Engineer: The target is a CSD domain-containing protein from Hyphomicrobiaceae: MYGEIKKFRSDLGVGIIAAEDGRAYRFKRTEILNRRDDLEGQEVHFELGDLKVREIIVLAGSPWMAFGGVAL

The starting minibinder is: STPREFIQMDINKVQMIIDKLQELKSILEGKSKKAVKKIEKMLKSLNSVKNMLEKNYEKKEPPTKKQEKKLQIVVIKSLNLGKKLNAMLA

Structure prediction before any mutation:
Amino acid sequence: MYGEIKKFRSDLGVGIIAAEDGRAYRFKRTEILNRRDDLEGQEVHFELGDLKVREIIVLAGSPWMAFGGVAL
Amino acid sequence: STPREFIQMDINKVQMIIDKLQELKSILEGKSKKAVKKIEKMLKSLNSVKNMLEKNYEKKEPPTKKQEKKLQIVVIKSLNLGKKLNAMLA
């Protein structure tokens, strides 16, 4: 599911995604797979599972830029 | 320095992830059915985006914005899976 990060509290590590289904979802920074600084206004892809937003991918930059800790 | 060269580079990088996940699948075969199933699902997605890029390569067409987003989603998910599995095997 696609959406946009509308609000992010960096001090609390939580934010809100306005999704393509017309709903708003709360998320935790720990659910972002490719963590980035500047989150507000970014387009994302995410999964809904167990009543939680999961596997958030920020759709900005190259997928090949440093994704630390994964060996290729 | 053609669009095809850039597409070929992305195809090669996707293939490297495929090869790594196939290696992890071989290690985990008979040890974790759950991990093997996750790898098989990711390999399907990786092969799908590889085929998409190969079609673009043949037609000399750069990926669309929609195709680039799909590539990014699949790559980030597959790298994250590899990270989790490497940590589990460490």

All structures and binding outcomes here are computed predictions, not laboratory measurements.

What does Lys77→Arg do in helix 3 of the binder?

Analyst: It is predicted to be tolerated, with no clear gain. Lys77 forms salt bridges with the target's Glu47 and Glu55 and rests against Ile57. Arginine keeps these and adds hydrogen bonds to the target's His45 and Glu55 backbone, apparently to little effect. The parent sequence, meaning the best design so far, keeps lysine.

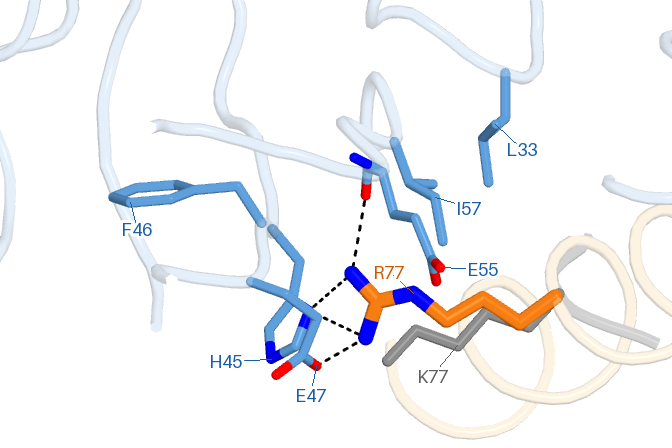
Binder change Lys77→Arg, with the old side chain gray, the new one orange, and target residues including His45, Glu47 and Glu55 blue. Only one of the repeated predictions is pictured each time, with dashes for its possible hydrogen bonds; the text counts only contacts that most of the models share.

Engineer: What about Asn80→Leu, a turn further along that helix?

Analyst: This mutant is predicted to weaken binding, so asparagine stays. Both side chains touch the target's Leu33, and binder Ile76 even gains a contact with target Ala66. The contacts don't explain the loss.

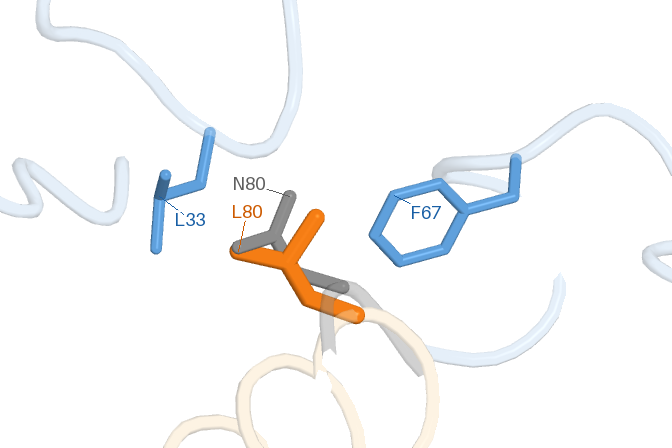
Binder change Asn80→Leu, with the target's Leu33 and Phe67.

Engineer: How does the binder fare with Lys77→Trp?

Analyst: It comes out behind in the prediction, and the change is dropped. Tryptophan lies against the target's His45, Glu47 and Ile57 but cannot form the salt bridges to Glu47 and Glu55. Binder Leu79 also loses touch with target Val70. Since arginine is tolerated, positive charge probably matters beside these glutamates.

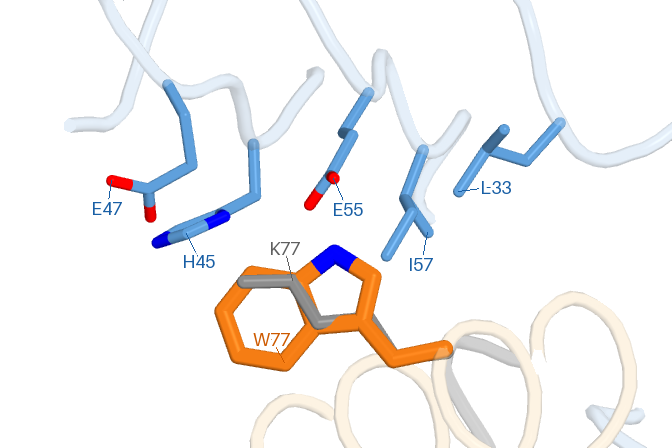
Binder change Lys77→Trp, with the target's His45, Glu47, Glu55 and Ile57.

Engineer: And with Asn80→Asp?

Analyst: Predicted binding is about the same, and the parent sequence stands. Aspartate keeps the contact with target Leu33, though binder Leu79 loses its contact with target Val70. Aspartate resembles asparagine in size and is also polar, so, given the leucine result, this position may prefer a small polar side chain.

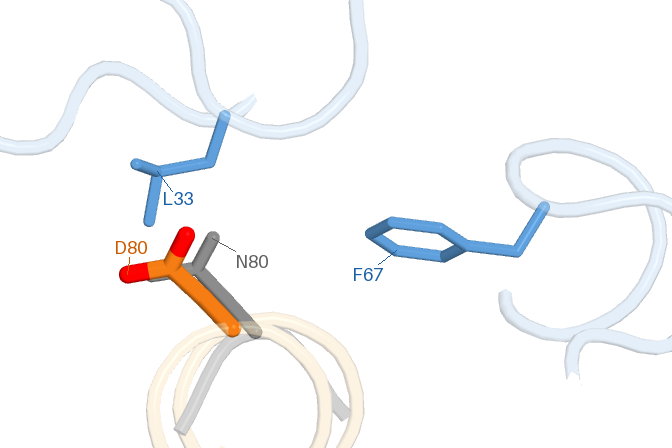
Binder change Asn80→Asp, with the target's Leu33 and Phe67.

Engineer: What happens with Lys69→His, earlier in helix 3?

Analyst: The predicted effect is neutral, so lysine remains. Histidine still touches the target's Leu59 but gives up the salt bridge to Glu43, which suggests that this charge pair contributes little.

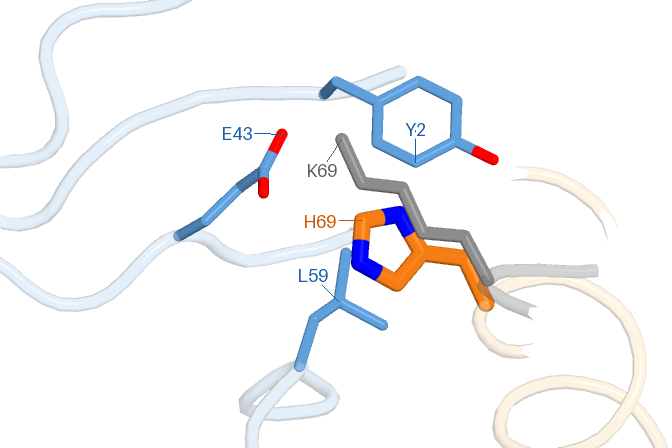
Binder change Lys69→His, with the target's Tyr2, Glu43 and Leu59.

Engineer: How does Ile73→Leu in the same helix compare?

Analyst: It comes out level with the parent sequence and is not carried forward. Isoleucine reaches the target's Tyr2, His45, Ile57 and Leu59, whereas leucine retains only His45. A new salt bridge between binder Lys84 and target Glu55 may offset the lost packing.

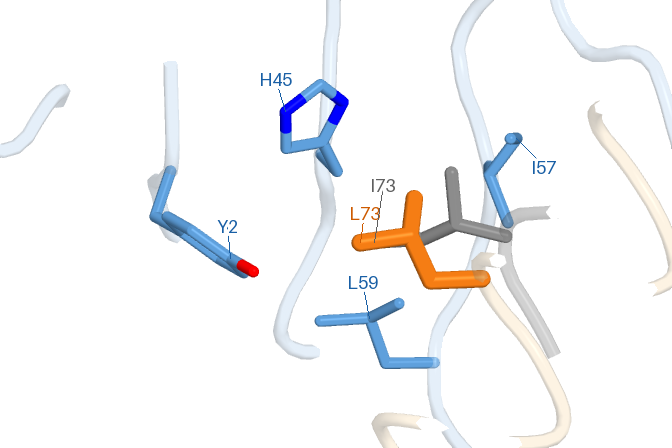
Binder change Ile73→Leu, with the target's Tyr2, His45, Ile57 and Leu59.

Engineer: What about Gly82→Ile, toward the end of helix 3?

Analyst: That is expected to enhance affinity, and it joins the parent sequence. Glycine has no lasting contact with the target, while isoleucine meets Val70 and Leu72 in a target loop. Binder Met16 also gains a contact with target Phe67, and binder Asn86 a hydrogen bond to the backbone of target Ala71. Covering nonpolar surface is a likely reason for the gain, and replacing a flexible glycine may also steady the helix.

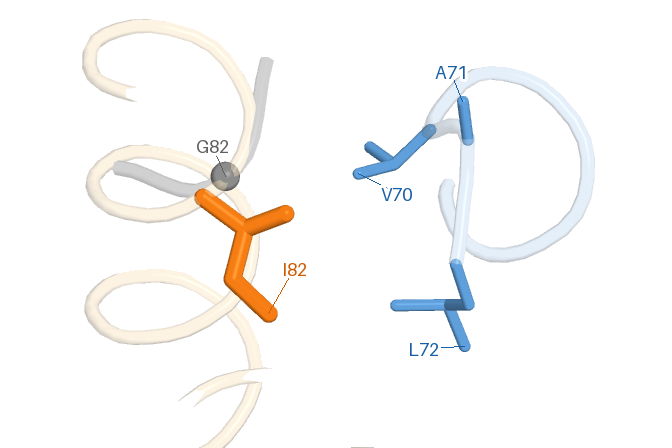
Binder change Gly82→Ile, with the target's Val70, Ala71 and Leu72.

Engineer: What does Lys60→Ala do in a loop of the binder?

Analyst: Expected affinity is essentially unchanged, and lysine is retained. Neither side chain makes a persistent contact with the target, which fits a position outside the interface.

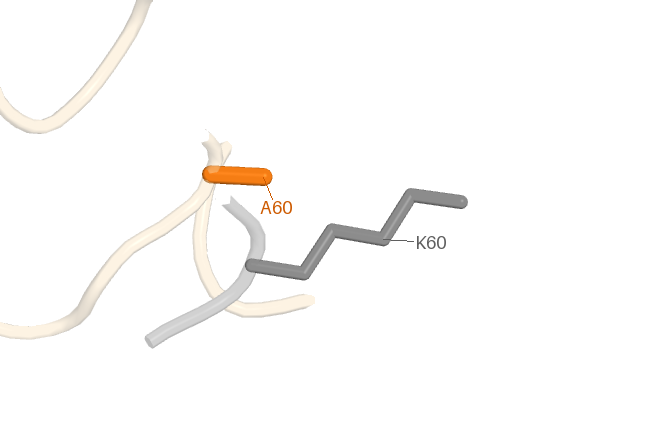
Binder change Lys60→Ala, with no target residue near enough to be drawn.

Engineer: And Phe6→Asp in the binder's helix 1?

Analyst: The predicted effect is positive, so Asp6 is carried forward with Ile82. Neither residue steadily touches the target, so contacts offer no explanation. Aspartate near the start of a helix can interact favorably with the helix dipole, but any such benefit here is conjecture.

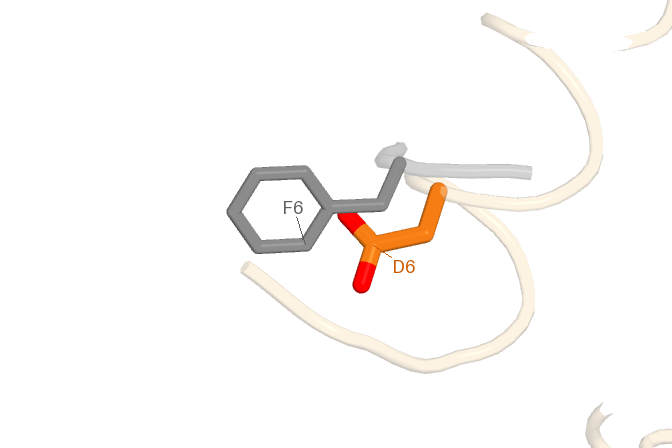
Binder change Phe6→Asp, with no target residue close enough to show.

Engineer: Back in helix 3, what comes of Gln72→Phe?

Analyst: It is predicted to strengthen binding and enters the parent sequence. Glutamine hydrogen bonds to the backbone of the target's Val58 and Ala60 and touches Leu59 and Pro63. Phenylalanine gives up those bonds and lies across the target's Ile57, Val58, Leu59, Ala60, Ser62 and Pro63, while binder Lys69 loses contact with Leu59. This largely nonpolar loop seems to favor a hydrophobic partner over a polar one.

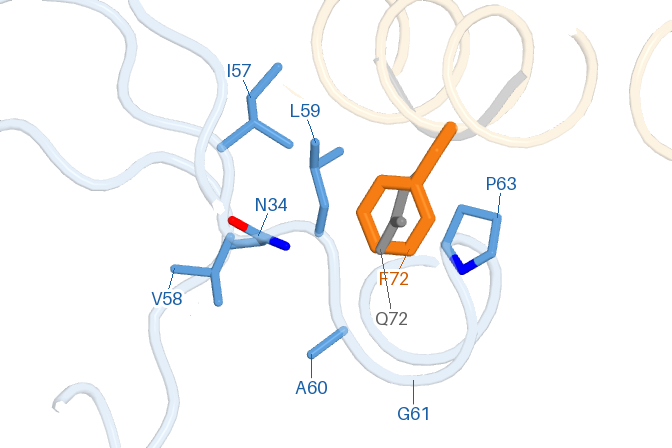
Binder change Gln72→Phe, with the target's Ile57, Val58, Leu59, Ala60 and Pro63.

Engineer: How about Asn86→Gln, near the binder's C-terminus?

Analyst: The prediction hardly moves, and asparagine stays. Both amides hydrogen bond to the backbone of the target's Ala71, so the extra length appears to add nothing.

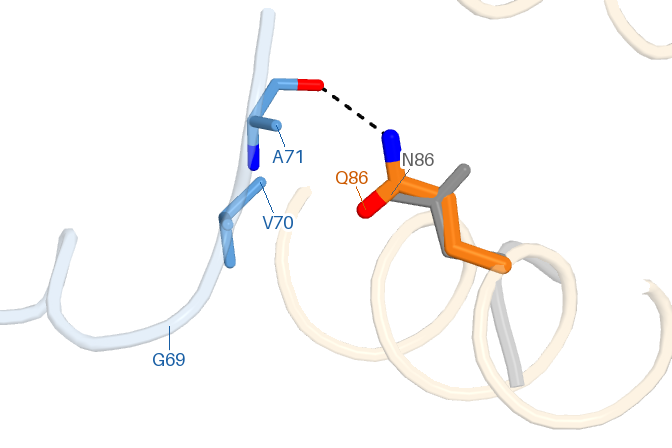
Binder change Asn86→Gln, with the target's Gly69, Val70 and Ala71.

Engineer: What does Ile76→Trp do in the middle of helix 3?

Analyst: It is predicted to be severely damaging and is discarded. Isoleucine sits among the target's Leu33, Asn34, Ile57 and Pro63; tryptophan loses Leu33 and reaches Ala66. Contacts shift elsewhere too: binder Ile17 trades target Trp64 for Phe67, while binder Leu71 and Phe72 pick up target Trp64 and Gly61, respectively. The bulky ring probably fits poorly and alters how both helices sit.

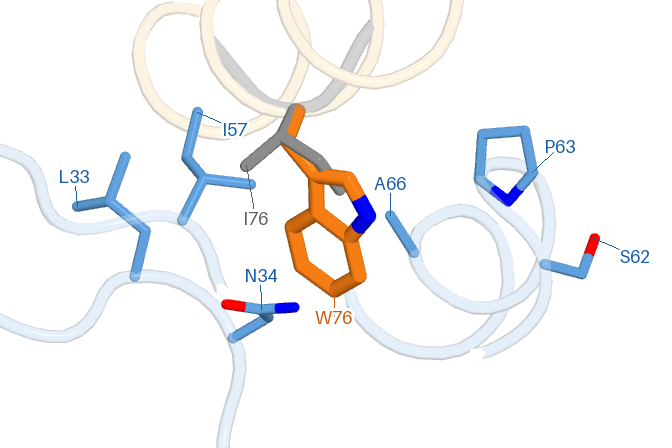
Binder change Ile76→Trp, with the target's Leu33, Asn34, Ile57, Pro63 and Ala66.

Engineer: Where does the binder stand with Asn86→Tyr?

Analyst: This mutant comes out neither ahead nor behind in the prediction, so the parent sequence is unchanged. Tyrosine preserves the hydrogen bond to the backbone of target Ala71 and also leans on that residue, without evident benefit.

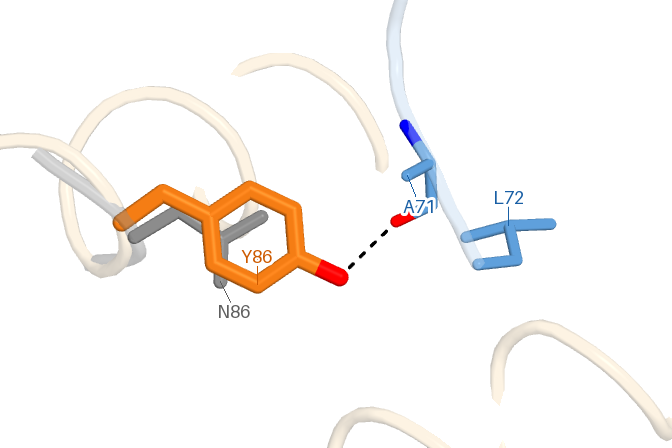
Binder change Asn86→Tyr, with the target's Ala71 and Leu72.

Engineer: What about Phe72→Leu in the binder?

Analyst: It is predicted to be tolerated, though phenylalanine stays. Of the target loop residues that the ring covers, leucine touches only Leu59 and Pro63. Binder Ile17, Leu71 and Ile73 gain contacts with target Phe67, Pro63 and Leu59, respectively, which may compensate.

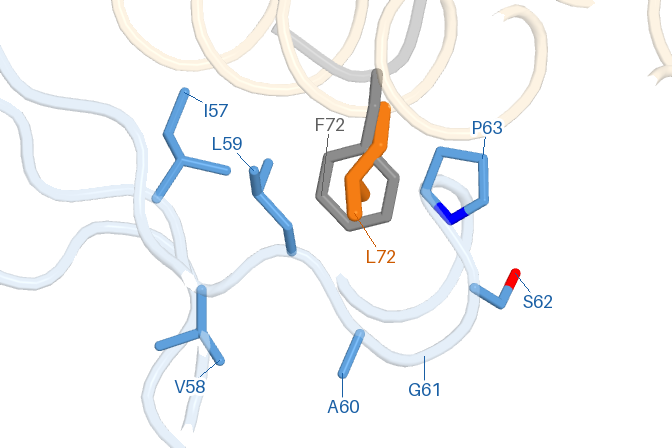
Binder change Phe72→Leu, with the target's Ile57 through Pro63.

Engineer: And Phe72→Met at that position?

Analyst: Affinity is expected to be much the same, so Phe72 remains. Methionine covers less of the target loop, meeting Leu59, Ser62 and Pro63, while binder Lys69 and Ile73 regain contact with Leu59. With leucine and methionine both matching phenylalanine, the advantage over glutamine probably reflects hydrophobicity more than the ring itself.

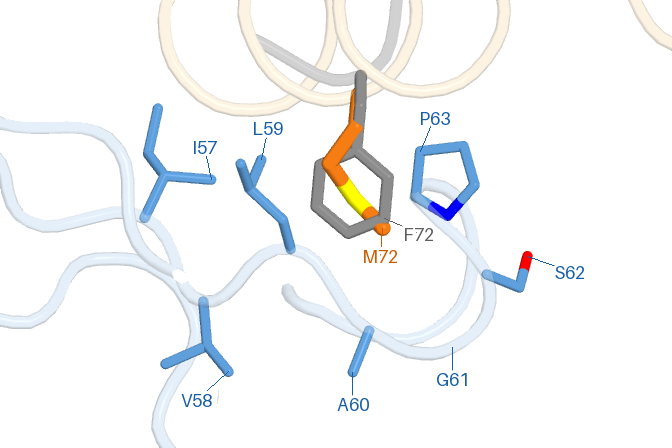
Binder change Phe72→Met, with the target's Ile57 through Pro63.

Engineer: How does the binder respond to Lys69→Asn?

Analyst: The predicted effect is negligible, and the change is not kept. Asparagine touches the target's Tyr2 and gives up the salt bridge to Glu43, which binder Lys65 takes over. As with histidine, a positive charge at binder position 69 appears dispensable.

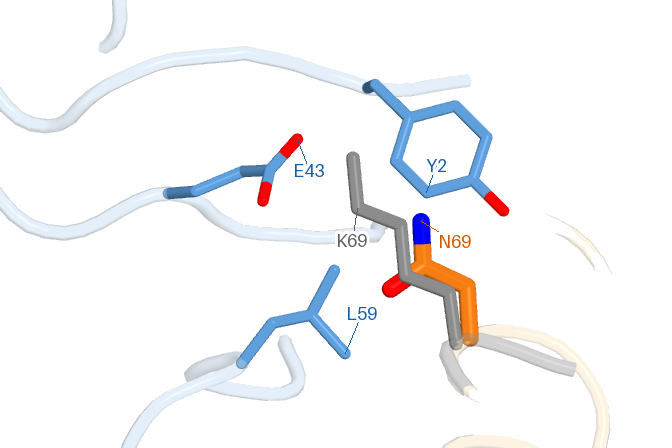
Binder change Lys69→Asn, with the target's Tyr2, Glu43 and Leu59.

Engineer: Which design is best overall?

Analyst: The one combining Gly82→Ile, Phe6→Asp and Gln72→Phe comes out far ahead of the start in the prediction, with a confidently modelled interface. Its sequence is: STPREDIQMDINKVQMIIDKLQELKSILEGKSKKAVKKIEKMLKSLNSVKNMLEKNYEKKEPPTKKQEKKLFIVVIKSLNLIKKLNAMLA

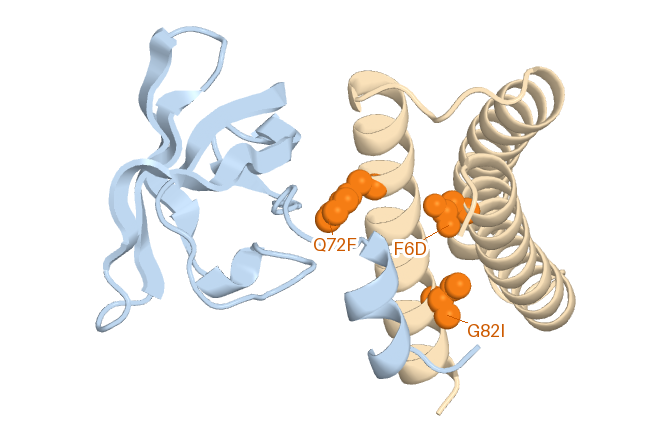
The whole final complex, with the target pale blue, the binder pale orange, and side chains that differ from the start as orange spheres.

Engineer: So what does this target want from a binder?

Analyst: The predictions favor a mostly hydrophobic face on helix 3. That means phenylalanine, leucine or methionine at binder position 72 against the target loop around Leu59, isoleucine at 76 between target Leu33 and Pro63, and isoleucine at 82 against target Val70 and Leu72. Binder position 73 accepts isoleucine or leucine. The binder's Val75 and Leu79 extend this face, and its Asp10, Lys13, Val14 and Ile17 surround target Trp64, though no mutant tests those positions.

Around that face, the predictions favor lysine or arginine at binder position 77 near target Glu47, and a small polar residue at 80. They also prefer aspartate to phenylalanine at binder position 6, for reasons the contacts don't reveal. Binder positions 60, 69 and 86 tolerate the alternatives tried.

The changes to avoid are those expected to reduce affinity: leucine at 80, tryptophan in place of the positive charge at 77, and above all the bulk of tryptophan at 76.